# Editing an antibody against an acyl carrier protein

Our target is an acyl carrier protein from Actinomycetes.

Target sequence, whose residues carry no prefix: MSSPPAEERVDRILAIARRILAEPGITADDELTEHGGTSLSIVRIVAETSRTLHLDINPRDLDGTVTVRNLARVATAAA

Starting antibody Fv, with heavy (H:) and light (L:) chains each numbered sequentially: VH: QVQLQESGPGLVAPSQSLSITCTVSGFSLTRLKVNWVRQPPGKGLEWLGMIAATGKTNYNSALKSRLSISKDNSKSQVFLKMNSLHTDDTARYYCARAVRAAPRYWGQGTTVTVSS VL: DIVLTQSPASLSASVGETVTITCRASGNIKGLVAWYQQKQGKSPQLLVYYANRLADGVPSRFSGSGSGTQYSLKINSLQPDDFGSYYCQHIGEISTFGGGTKLEIK

Co-folded model of the target and the binder:
Amino acid sequence: MSSPPAEERVDRILAIARRILAEPGITADDELTEHGGTSLSIVRIVAETSRTLHLDINPRDLDGTVTVRNLARVATAAA
Amino acid sequence: QVQLQESGPGLVAPSQSLSITCTVSGFSLTRLKVNWVRQPPGKGLEWLGMIAATGKTNYNSALKSRLSISKDNSKSQVFLKMNSLHTDDTARYYCARAVRAAPRYWGQGTTVTVSS
Amino acid sequence: DIVLTQSPASLSASVGETVTITCRASGNIKGLVAWYQQKQGKSPQLLVYYANRLADGVPSRFSGSGSGTQYSLKINSLQPDDFGSYYCQHIGEISTFGGGTKLEIK
């Protein structure tokens, strides 16, 4: 399947983050490191996003808090 | 240790505006969100809104046209403003920090009475 | 916004009894429910979050359950300190509280 369109990316990445962190109540604007997000769990979210959504995220492209909205903003469709 | 403290005007006339300051310590507003909740005397809790770490706000839909939440991260302060006050806005006003999406750390609250 | 209907509005019980308070949502809230205790003149205290996870420091005689639109708080073996008001909350991005349940000593 192709990458989701931009308007769906926040919701799709949020579903992955909620599952990996076991935190069903986080929102797209929550700082993930305050909700069980470690360097390892962030890597897992990025990897799962690549595997299931075909979206590449380089965490070094973030210039603010680590949120699902920011991850979606910097995500690019995989070749 | 996490602490929140509300400071407000006490008594306000109808049709005027309410401003309440929540001063926080023990955590950073750049990382954690703050909720506002009120409680009229002898009545239940009513969620007013919240401000996220990013500055994004969400509001109780019934009150949204009258509410504004903002913050100053460097002063560790969150602000609640409510316009066009009615006597029904008489309540104790709380700010609270969420843990796992649920407000866990609450201020003591400040009472605001709306009366002529 | 989700409307939470909490029942009963008031409840009388004796020390040692088990009580159940219910919270019905106007739509599926997917377990995003918290429960609070509030003593007269005090700030609310979190008991349960995500429907069934006990907050740190809360006695195990408190428990939450439910899914979809139906949720409950159970208090086993009531203690004198348990009397007060209880609220459920939908902890979504737009939040709401239930109307409350006043638990009084019989």
């Amino acid at each position: 399947m192709s990458s989701p369109p931009a308007e769906e990316r926040v919701d799709r990445i949020l579903a992955i983050a909620r599952r990996i962190l076991a935190e069903p109540g986080i929102t797209a604007d929550d700082e993930l490191t305050e909700h069980g997000g470690t360097s390892l769990s962030i890597v897992r979210i990025v990897a799962e996003t690549s595997r299931t959504l075909h979206l590449d995220i380089n965490p070094r492209d973030l210039d603010g808090t680590v949120t699902v909205r920011n991850l979606a903003r910097v995500a690019t469709a995989a070749a | 240790q996490v602490q929140l403290q509300e400071s407000g005007p006490g008594l306000v006339a109808p049709s005027q505006s309410l401003s309440i300051t929540c001063t926080v310590s023990g955590f950073s507003l750049t990382r954690l969100k703050v909720n506002w909740v009120r409680q009229p005397p002898g009545k239940g809790l009513e969620w007013l809104g919240m401000i996220a770490a990013t500055g994004k706000t969400n509001y109780n839909s019934a009150l949204k046209s009258r509410l504004s939440i903002s913050k100053d991260n460097s002063k560790s302060q969150v602000f609640l403003k409510m316009n066009s006050l009615h006597t029904d806005d008489t309540a104790r006003y709380y700010c609270a920090r969420a843990v796992r999406a649920a407000p866990r750390y609450w201020g003591q609250g400040t009472t605001v009475t709306v009366s002529s | 916004d989700i409307v939470l209907t909490q029942s009963p509005a008031s409840l009388s019980a004796s020390v040692g009894e088990t009580v159940t308070i219910t919270c019905r949502a106007s739509g599926n809230i997917k377990g995003l429910v918290a429960w609070y205790q509030q003593k007269q003149g005090k700030s609310p205290q979190l008991l349960v979050y995500y429907a069934n996870r006990l907050a740190d420091g809360v006695p195990s005689r408190f428990s939450g359950s439910g899914s979809g639109t139906q949720y409950s708080l159970k208090i086993n073996s009531l203690q004198p300190d348990d009397f007060g008001s209880y609220y459920c909350q939908h902890i979504g991005e737009i939040s709401t509280f239930g109307g409350g349940t006043k638990l009084e000593i019989k």

Every structure and binding effect here comes from prediction, not laboratory measurement.

## Step 1

We begin by changing H:Arg31 to Lys and H:Ala101 to Arg. In CDR-H1, the arginine hydrogen-bonds to Thr33 and forms a salt bridge with Glu34; in CDR-H3, the alanine rests on Gly25.

The predicted outcome is a loss of binding. No reliable pose emerges, so contacts cannot explain it. The starting design remains our baseline.

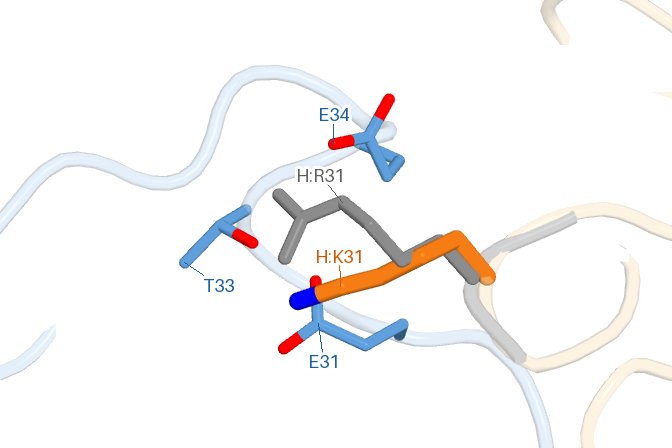
H:Arg31 to Lys near Glu31, Thr33 and Glu34, with the old side chain gray, the new one orange and target residues blue. These views use one predicted model apiece and draw its polar contacts as dashes; the text goes by what most predictions agree on, which may be fewer bonds.

## Step 2

Now take H:Leu32 to Pro, H:Ala52 to Tyr and H:Ala101 to Arg. The leucine lies against Glu34, H:Ala52 in CDR-H2 grazes Asp29, and H:Ala101 meets Gly25.

Computed against the baseline, the result is positive for binding. The proline keeps the Glu34 contact, the tyrosine covers Asp29 and Asp30, and the arginine forms a salt bridge with Asp30 and a hydrogen bond to the Gly25 backbone. Longer side chains probably reach this acidic loop better, though no edit earns the credit alone. We carry all three forward.

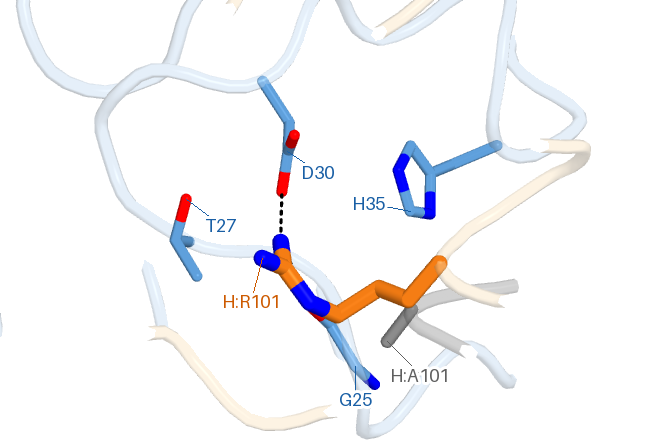
H:Ala101 to Arg near Gly25, Thr27, Asp30 and His35.

## Step 3

Next come H:Arg31 to Lys and H:Ala98 to His. The arginine now simply leans on Glu34, which the CDR-H3 alanine just brushes.

Modeling suggests that the binder loses affinity. The lysine touches Glu31 and Glu34, but the histidine finds no steady partner, and the salt bridge from H:Arg101 to Asp30 disappears. Perhaps the added bulk disturbs CDR-H3.

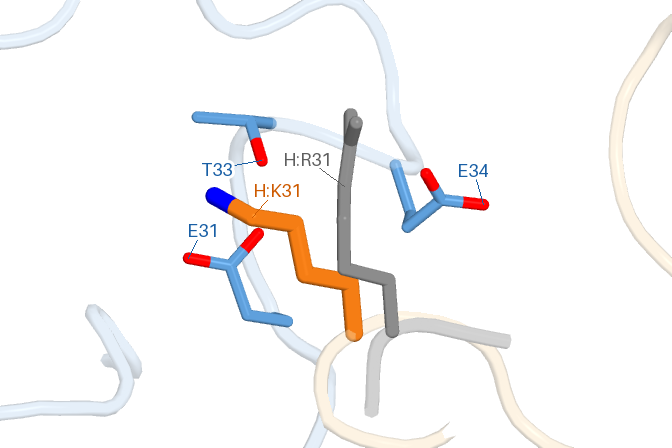
H:Arg31 to Lys near Glu31, Thr33 and Glu34.

## Step 4

Consider H:Lys33 to Arg, H:Tyr52 to Gln and H:Arg100 to Pro. The lysine binds Asp30 and His35, and the tyrosine covers Asp29 and Asp30. H:Arg100 pairs with Glu23 and hydrogen-bonds to the His35 backbone.

The predicted binding outlook is strongly negative. With no dependable pose, we can only suspect the loss of both a ring and a charge. The baseline stands.

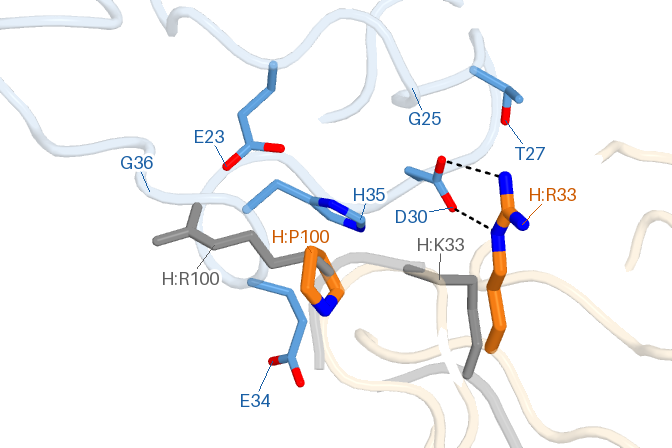
H:Arg100 to Pro and H:Lys33 to Arg near Glu23, Asp30 and His35.

## Step 5

Here we have H:Arg31 to Tyr, H:Lys56 to Pro and H:Arg100 to Thr. These positions contact Glu34, Asp29 and Glu23 respectively, the last two through salt bridges.

This variant shows poorer predicted binding. The tyrosine touches Glu31 and Glu34, while proline and threonine stay against their partners without pairing charges. L:Arg53 also loses its salt bridge to Glu23. Touching these acids seems a poor substitute for balancing their charge.

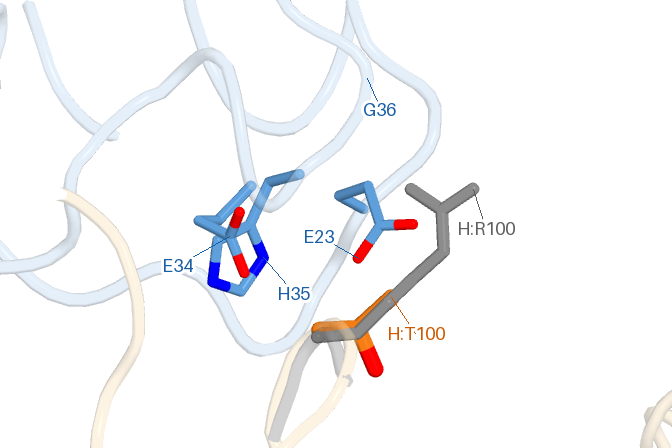
H:Arg100 to Thr near Glu23, Glu34 and His35.

## Step 6

We turn to H:Pro32 to Tyr, H:Lys56 to Tyr and H:Arg100 to Asn. The proline sits against Glu34, the lysine pairs with Asp29, and the arginine with Glu23.

The computed outcome is a large loss of binding. The pose is uncertain, but giving up two positive charges against an acidic surface is a plausible cause.

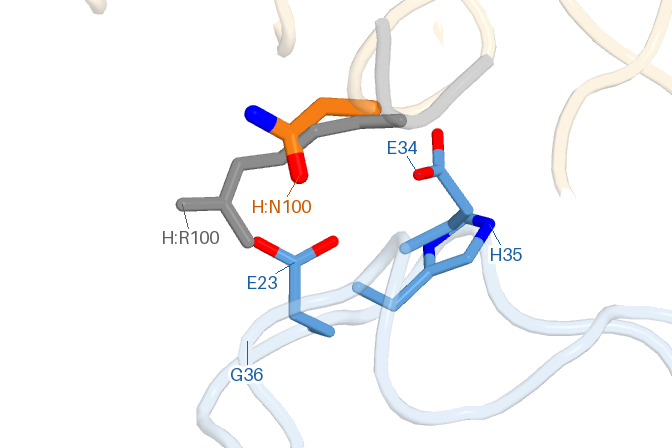
H:Arg100 to Asn, laid onto the baseline's pose, near Glu23, Glu34 and His35.

## Step 7

Now try H:Arg31 to Lys with H:Lys33 to Asn. The arginine rests on Glu34; the lysine has a salt bridge to Asp30 and a hydrogen bond to His35.

Computed against the baseline, the result is strongly positive for binding. H:Lys31 pairs with Glu31 and hydrogen-bonds to Thr33, and H:Asn33 hydrogen-bonds to Asp30. H:Arg101 settles against Thr27 and Asp30, and H:Tyr52 gains a hydrogen bond to Thr27, although both CDR-H3 arginines lose backbone hydrogen bonds.

The shorter, neutral asparagine may leave H:Arg101 more room at Asp30. Since H:Lys31 also appeared in two unfavorable variants, its value may depend on its neighbors. This pair joins the baseline.

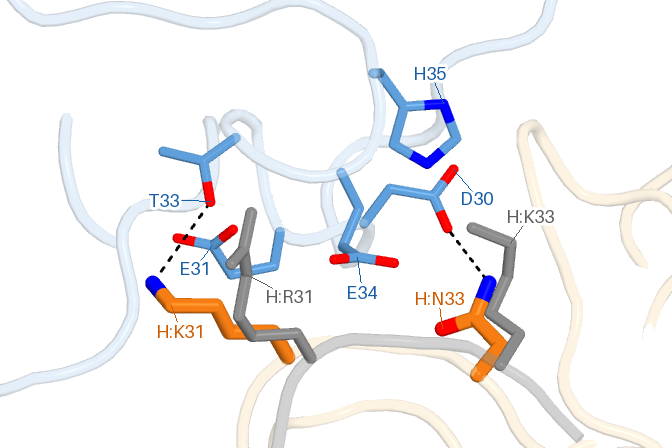
H:Arg31 to Lys and H:Lys33 to Asn near Asp30, Glu31, Thr33 and Glu34.

## Step 8

Our edits are H:Thr54 to Ser, H:Arg101 to Gln and L:Leu32 to Ile. The threonine touches Thr65, the arginine lies on Thr27 and pairs with Asp30, and the CDR-L1 leucine meets Gly25.

Modeling suggests a steep drop in affinity. The serine loses steady contact, while the isoleucine adds Pro24. The glutamine hydrogen-bonds to Asp30, His35 and the Gly25 backbone, yet these apparently cannot make up for salt bridges lost at Asp30, Glu31 and Glu23.

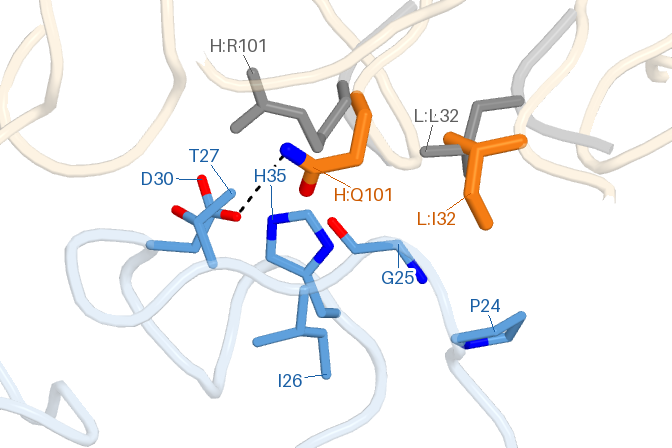
H:Arg101 to Gln and L:Leu32 to Ile near Pro24, Gly25, Asp30 and His35.

## Step 9

Take H:Lys31 to Leu, H:Pro32 to Gly and H:Tyr52 to Arg. The lysine engages Glu31, Thr33 and Glu34, the proline touches Glu34, and the tyrosine spans Thr27, Asp29 and Asp30.

The predicted binding outlook is sharply negative, with no trustworthy pose to inspect. Leucine cannot pair with an acid, and glycine may loosen CDR-H1, but these are guesses.

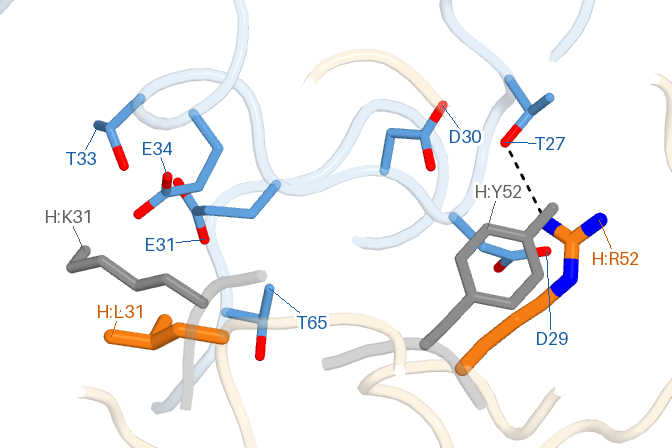
H:Lys31 to Leu and H:Tyr52 to Arg near Thr27, Asp30, Glu31 and Glu34.

## Step 10

Next are H:Thr54 to Ile, at the Thr65 contact, and H:Arg100 to Val, where the arginine holds Glu23 and touches His35.

The variant shows weaker predicted binding. The isoleucine adds a contact with Asp29, and the valine still touches Glu23. But Glu23 loses its salt bridges to both H:Arg100 and L:Arg53, which probably outweighs the extra packing.

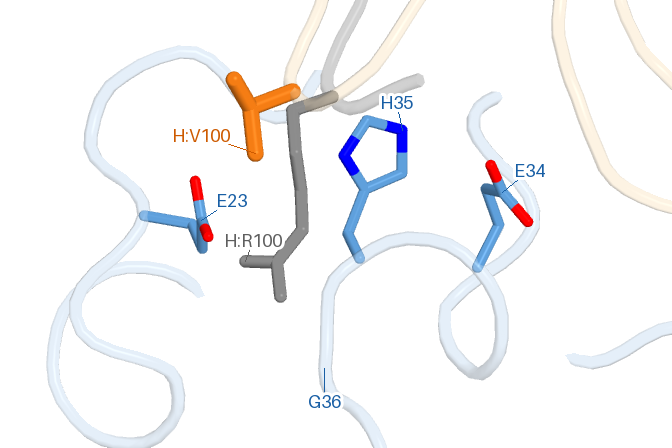
H:Arg100 to Val near Glu23, Glu34 and His35.

## Step 11

Consider H:Asn33 to Arg, H:Thr54 to Ser and H:Arg101 to Pro. The asparagine and arginine both bind Asp30, and the threonine meets Thr65.

The predicted outcome is a major loss of binding. H:Arg33 takes over the Asp30 salt bridge and bonds to the Gly25 backbone, but the proline touches only Gly25 and the serine merely skims Asp29. Where the positive charge comes from may matter, though proline could also reshape CDR-H3.

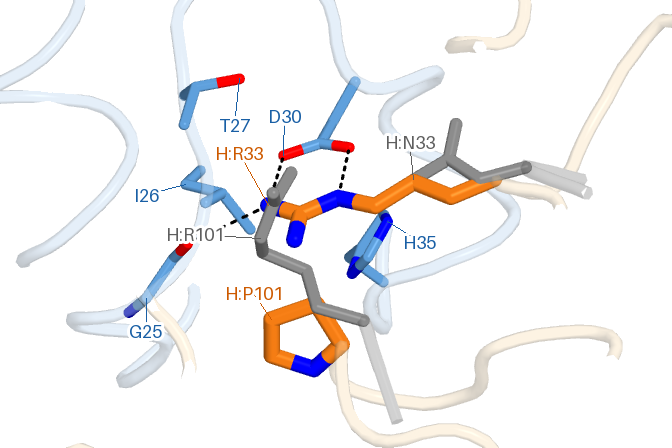
H:Arg101 to Pro and H:Asn33 to Arg near Gly25, Thr27 and Asp30.

## Step 12

Here are H:Tyr52 to Phe, L:Tyr50 to Phe and L:Glu93 to Tyr. The two tyrosines hydrogen-bond to Thr27 and Glu23 respectively, and the CDR-L3 glutamate rests on Thr27.

Computed against the baseline, the result is strongly negative for binding. H:Phe52 still covers Asp29 and Asp30, and L:Tyr93 keeps the Thr27 contact, but L:Phe50 hardly reaches Glu23. Both hydrogen bonds are gone, suggesting that the hydroxyls matter as well as the rings.

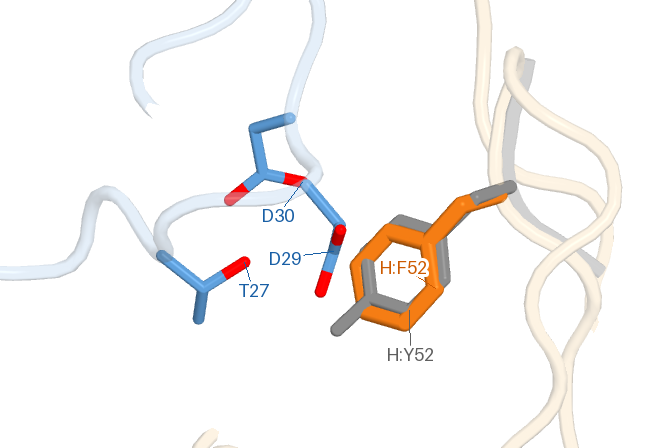
H:Tyr52 to Phe near Thr27, Asp29 and Asp30.

## Step 13

We move to H:Pro32 to Arg, H:Arg100 to Leu and L:Glu93 to Gln. The original residues contact Glu34, Glu23 with His35, and Thr27 respectively.

Modeling suggests that the binder loses much of its affinity. No convincing pose appears, though removing a charged partner of Glu23 is again a suspect.

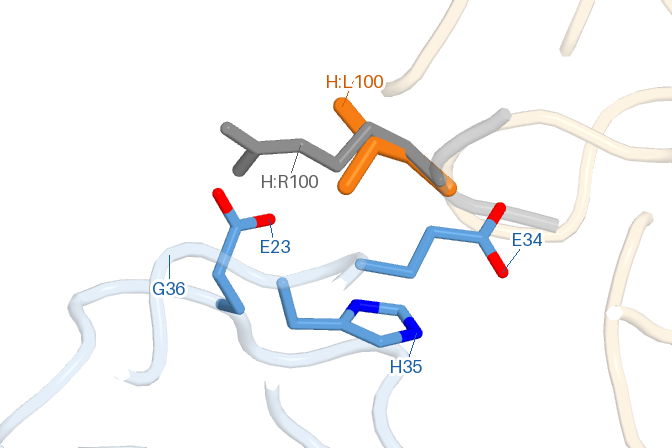
H:Arg100 to Leu near Glu23, Glu34 and His35.

## Step 14

Now try H:Tyr52 to Thr and H:Arg101 to Tyr. Both original residues engage Thr27 and Asp30.

The predicted binding outlook is very unfavorable, and the pose is unresolved. Threonine probably lacks the reach for this loop, and tyrosine lacks arginine's charge.

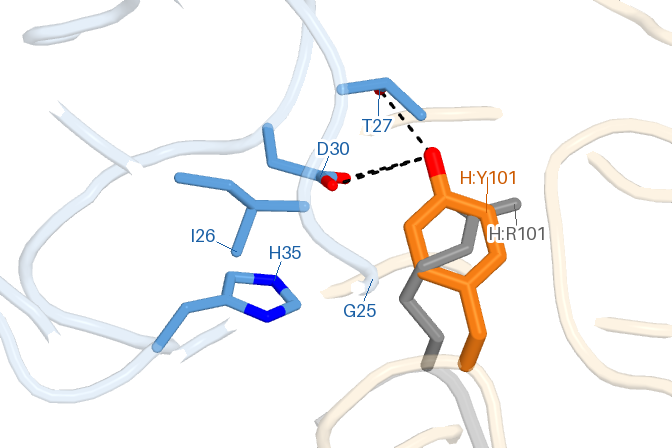
H:Arg101 to Tyr near Gly25, Thr27 and Asp30.

## Step 15

Take H:Tyr52 to Leu, H:Ala98 to Tyr and L:Tyr50 to Leu. H:Tyr52 bonds to Thr27, the alanine grazes Glu34, and L:Tyr50 in CDR-L2 bonds to Glu23 and lies on Gly25.

This variant shows much poorer predicted binding. Without a credible pose, we cannot separate the missing hydroxyls from possible crowding in CDR-H3.

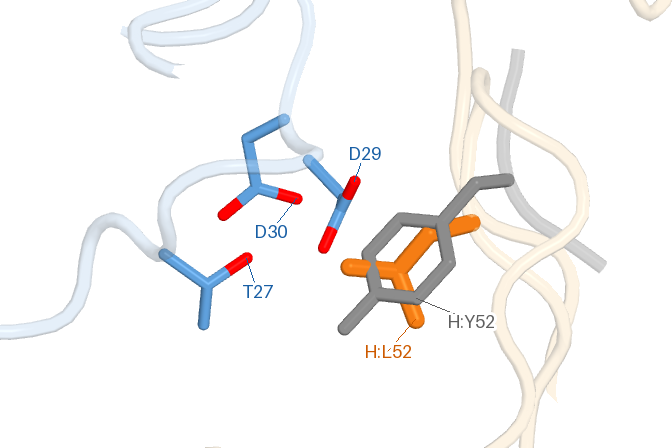
H:Tyr52 to Leu near Thr27, Asp29 and Asp30.

## Step 16

Next we pair H:Lys31 to Arg with H:Tyr52 to Leu. The lysine binds Glu31 and Thr33, while the tyrosine spans Thr27, Asp29 and Asp30.

The computed outcome is a large loss of binding. The arginine touches Glu31 and Glu34 without the lysine's salt bridge or hydrogen bond, and the leucine keeps only Asp29. Both positions seem to need a precise fit beyond charge or bulk.

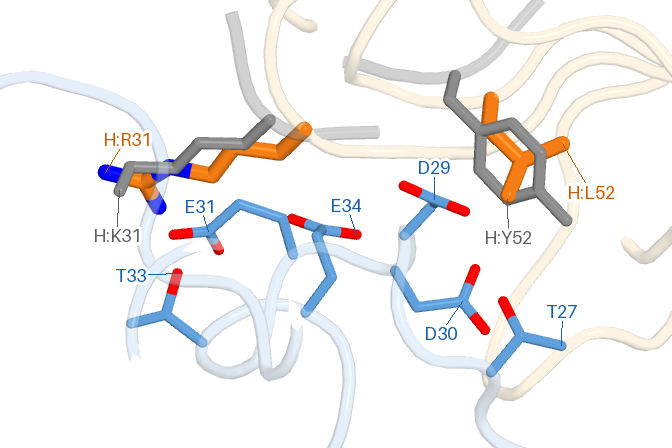
H:Lys31 to Arg and H:Tyr52 to Leu near Thr27, Asp29, Glu31 and Thr33.

## Step 17

Consider H:Arg97 to Tyr, H:Arg100 to Glu and L:Tyr50 to Asp. The arginines pair with Glu34 and Glu23 respectively, and the tyrosine hydrogen-bonds to Glu23.

Computed against the baseline, the result is strongly negative for binding. There is no reliable pose, but two new acids near Glu23 would be expected to repel it.

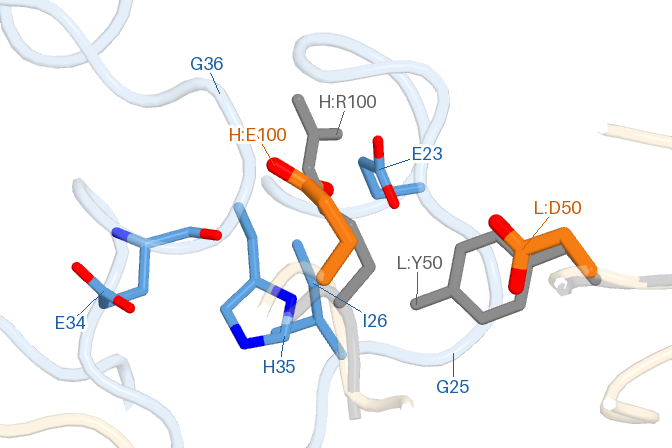
H:Arg100 to Glu and L:Tyr50 to Asp, laid onto the baseline's pose, near Glu23, Gly25 and His35.

## What this target wants

The best design comes from step 7 and carries H:Lys31, H:Pro32, H:Asn33, H:Tyr52 and H:Arg101. It is predicted to bind far better than the start, with moderate confidence in its interface.

Its sequence: VH: QVQLQESGPGLVAPSQSLSITCTVSGFSLTKPNVNWVRQPPGKGLEWLGMIYATGKTNYNSALKSRLSISKDNSKSQVFLKMNSLHTDDTARYYCARAVRRAPRYWGQGTTVTVSS VL: DIVLTQSPASLSASVGETVTITCRASGNIKGLVAWYQQKQGKSPQLLVYYANRLADGVPSRFSGSGSGTQYSLKINSLQPDDFGSYYCQHIGEISTFGGGTKLEIK

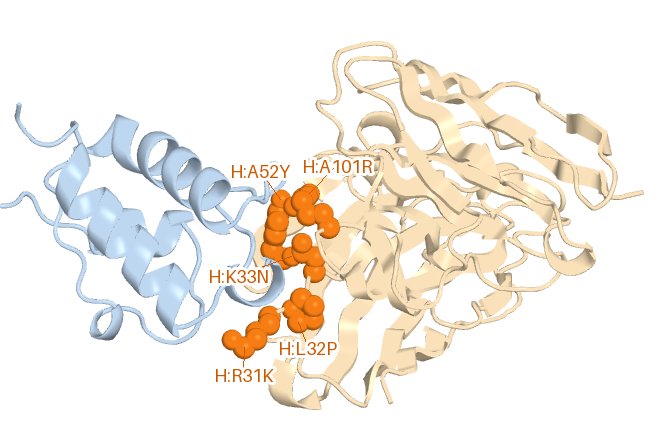
The final complex, with the target pale blue, the binder pale orange and side chains that differ from the start as orange spheres.

The predictions favor well-placed positive charges against this acidic surface. On the target's loops, H:Arg100 and L:Arg53 pair with Glu23, H:Lys56 with Asp29, H:Arg101 with Asp30, and H:Lys31 with Glu31. On the helix, H:Arg97 pairs with Glu34, with compact H:Pro32 alongside.

They also favor tyrosines that both pack and hydrogen-bond, H:Tyr52 at Thr27 and L:Tyr50 at Glu23. More charge is not always better: short, neutral H:Asn33 appears to suit Asp30 when H:Arg101 supplies the salt bridge.

Because the edits came in groups, these preferences remain inferences. The predictions argue against removing the CDR-H3 arginines, replacing either tyrosine, enlarging H:Ala98, or bringing acids near Glu23.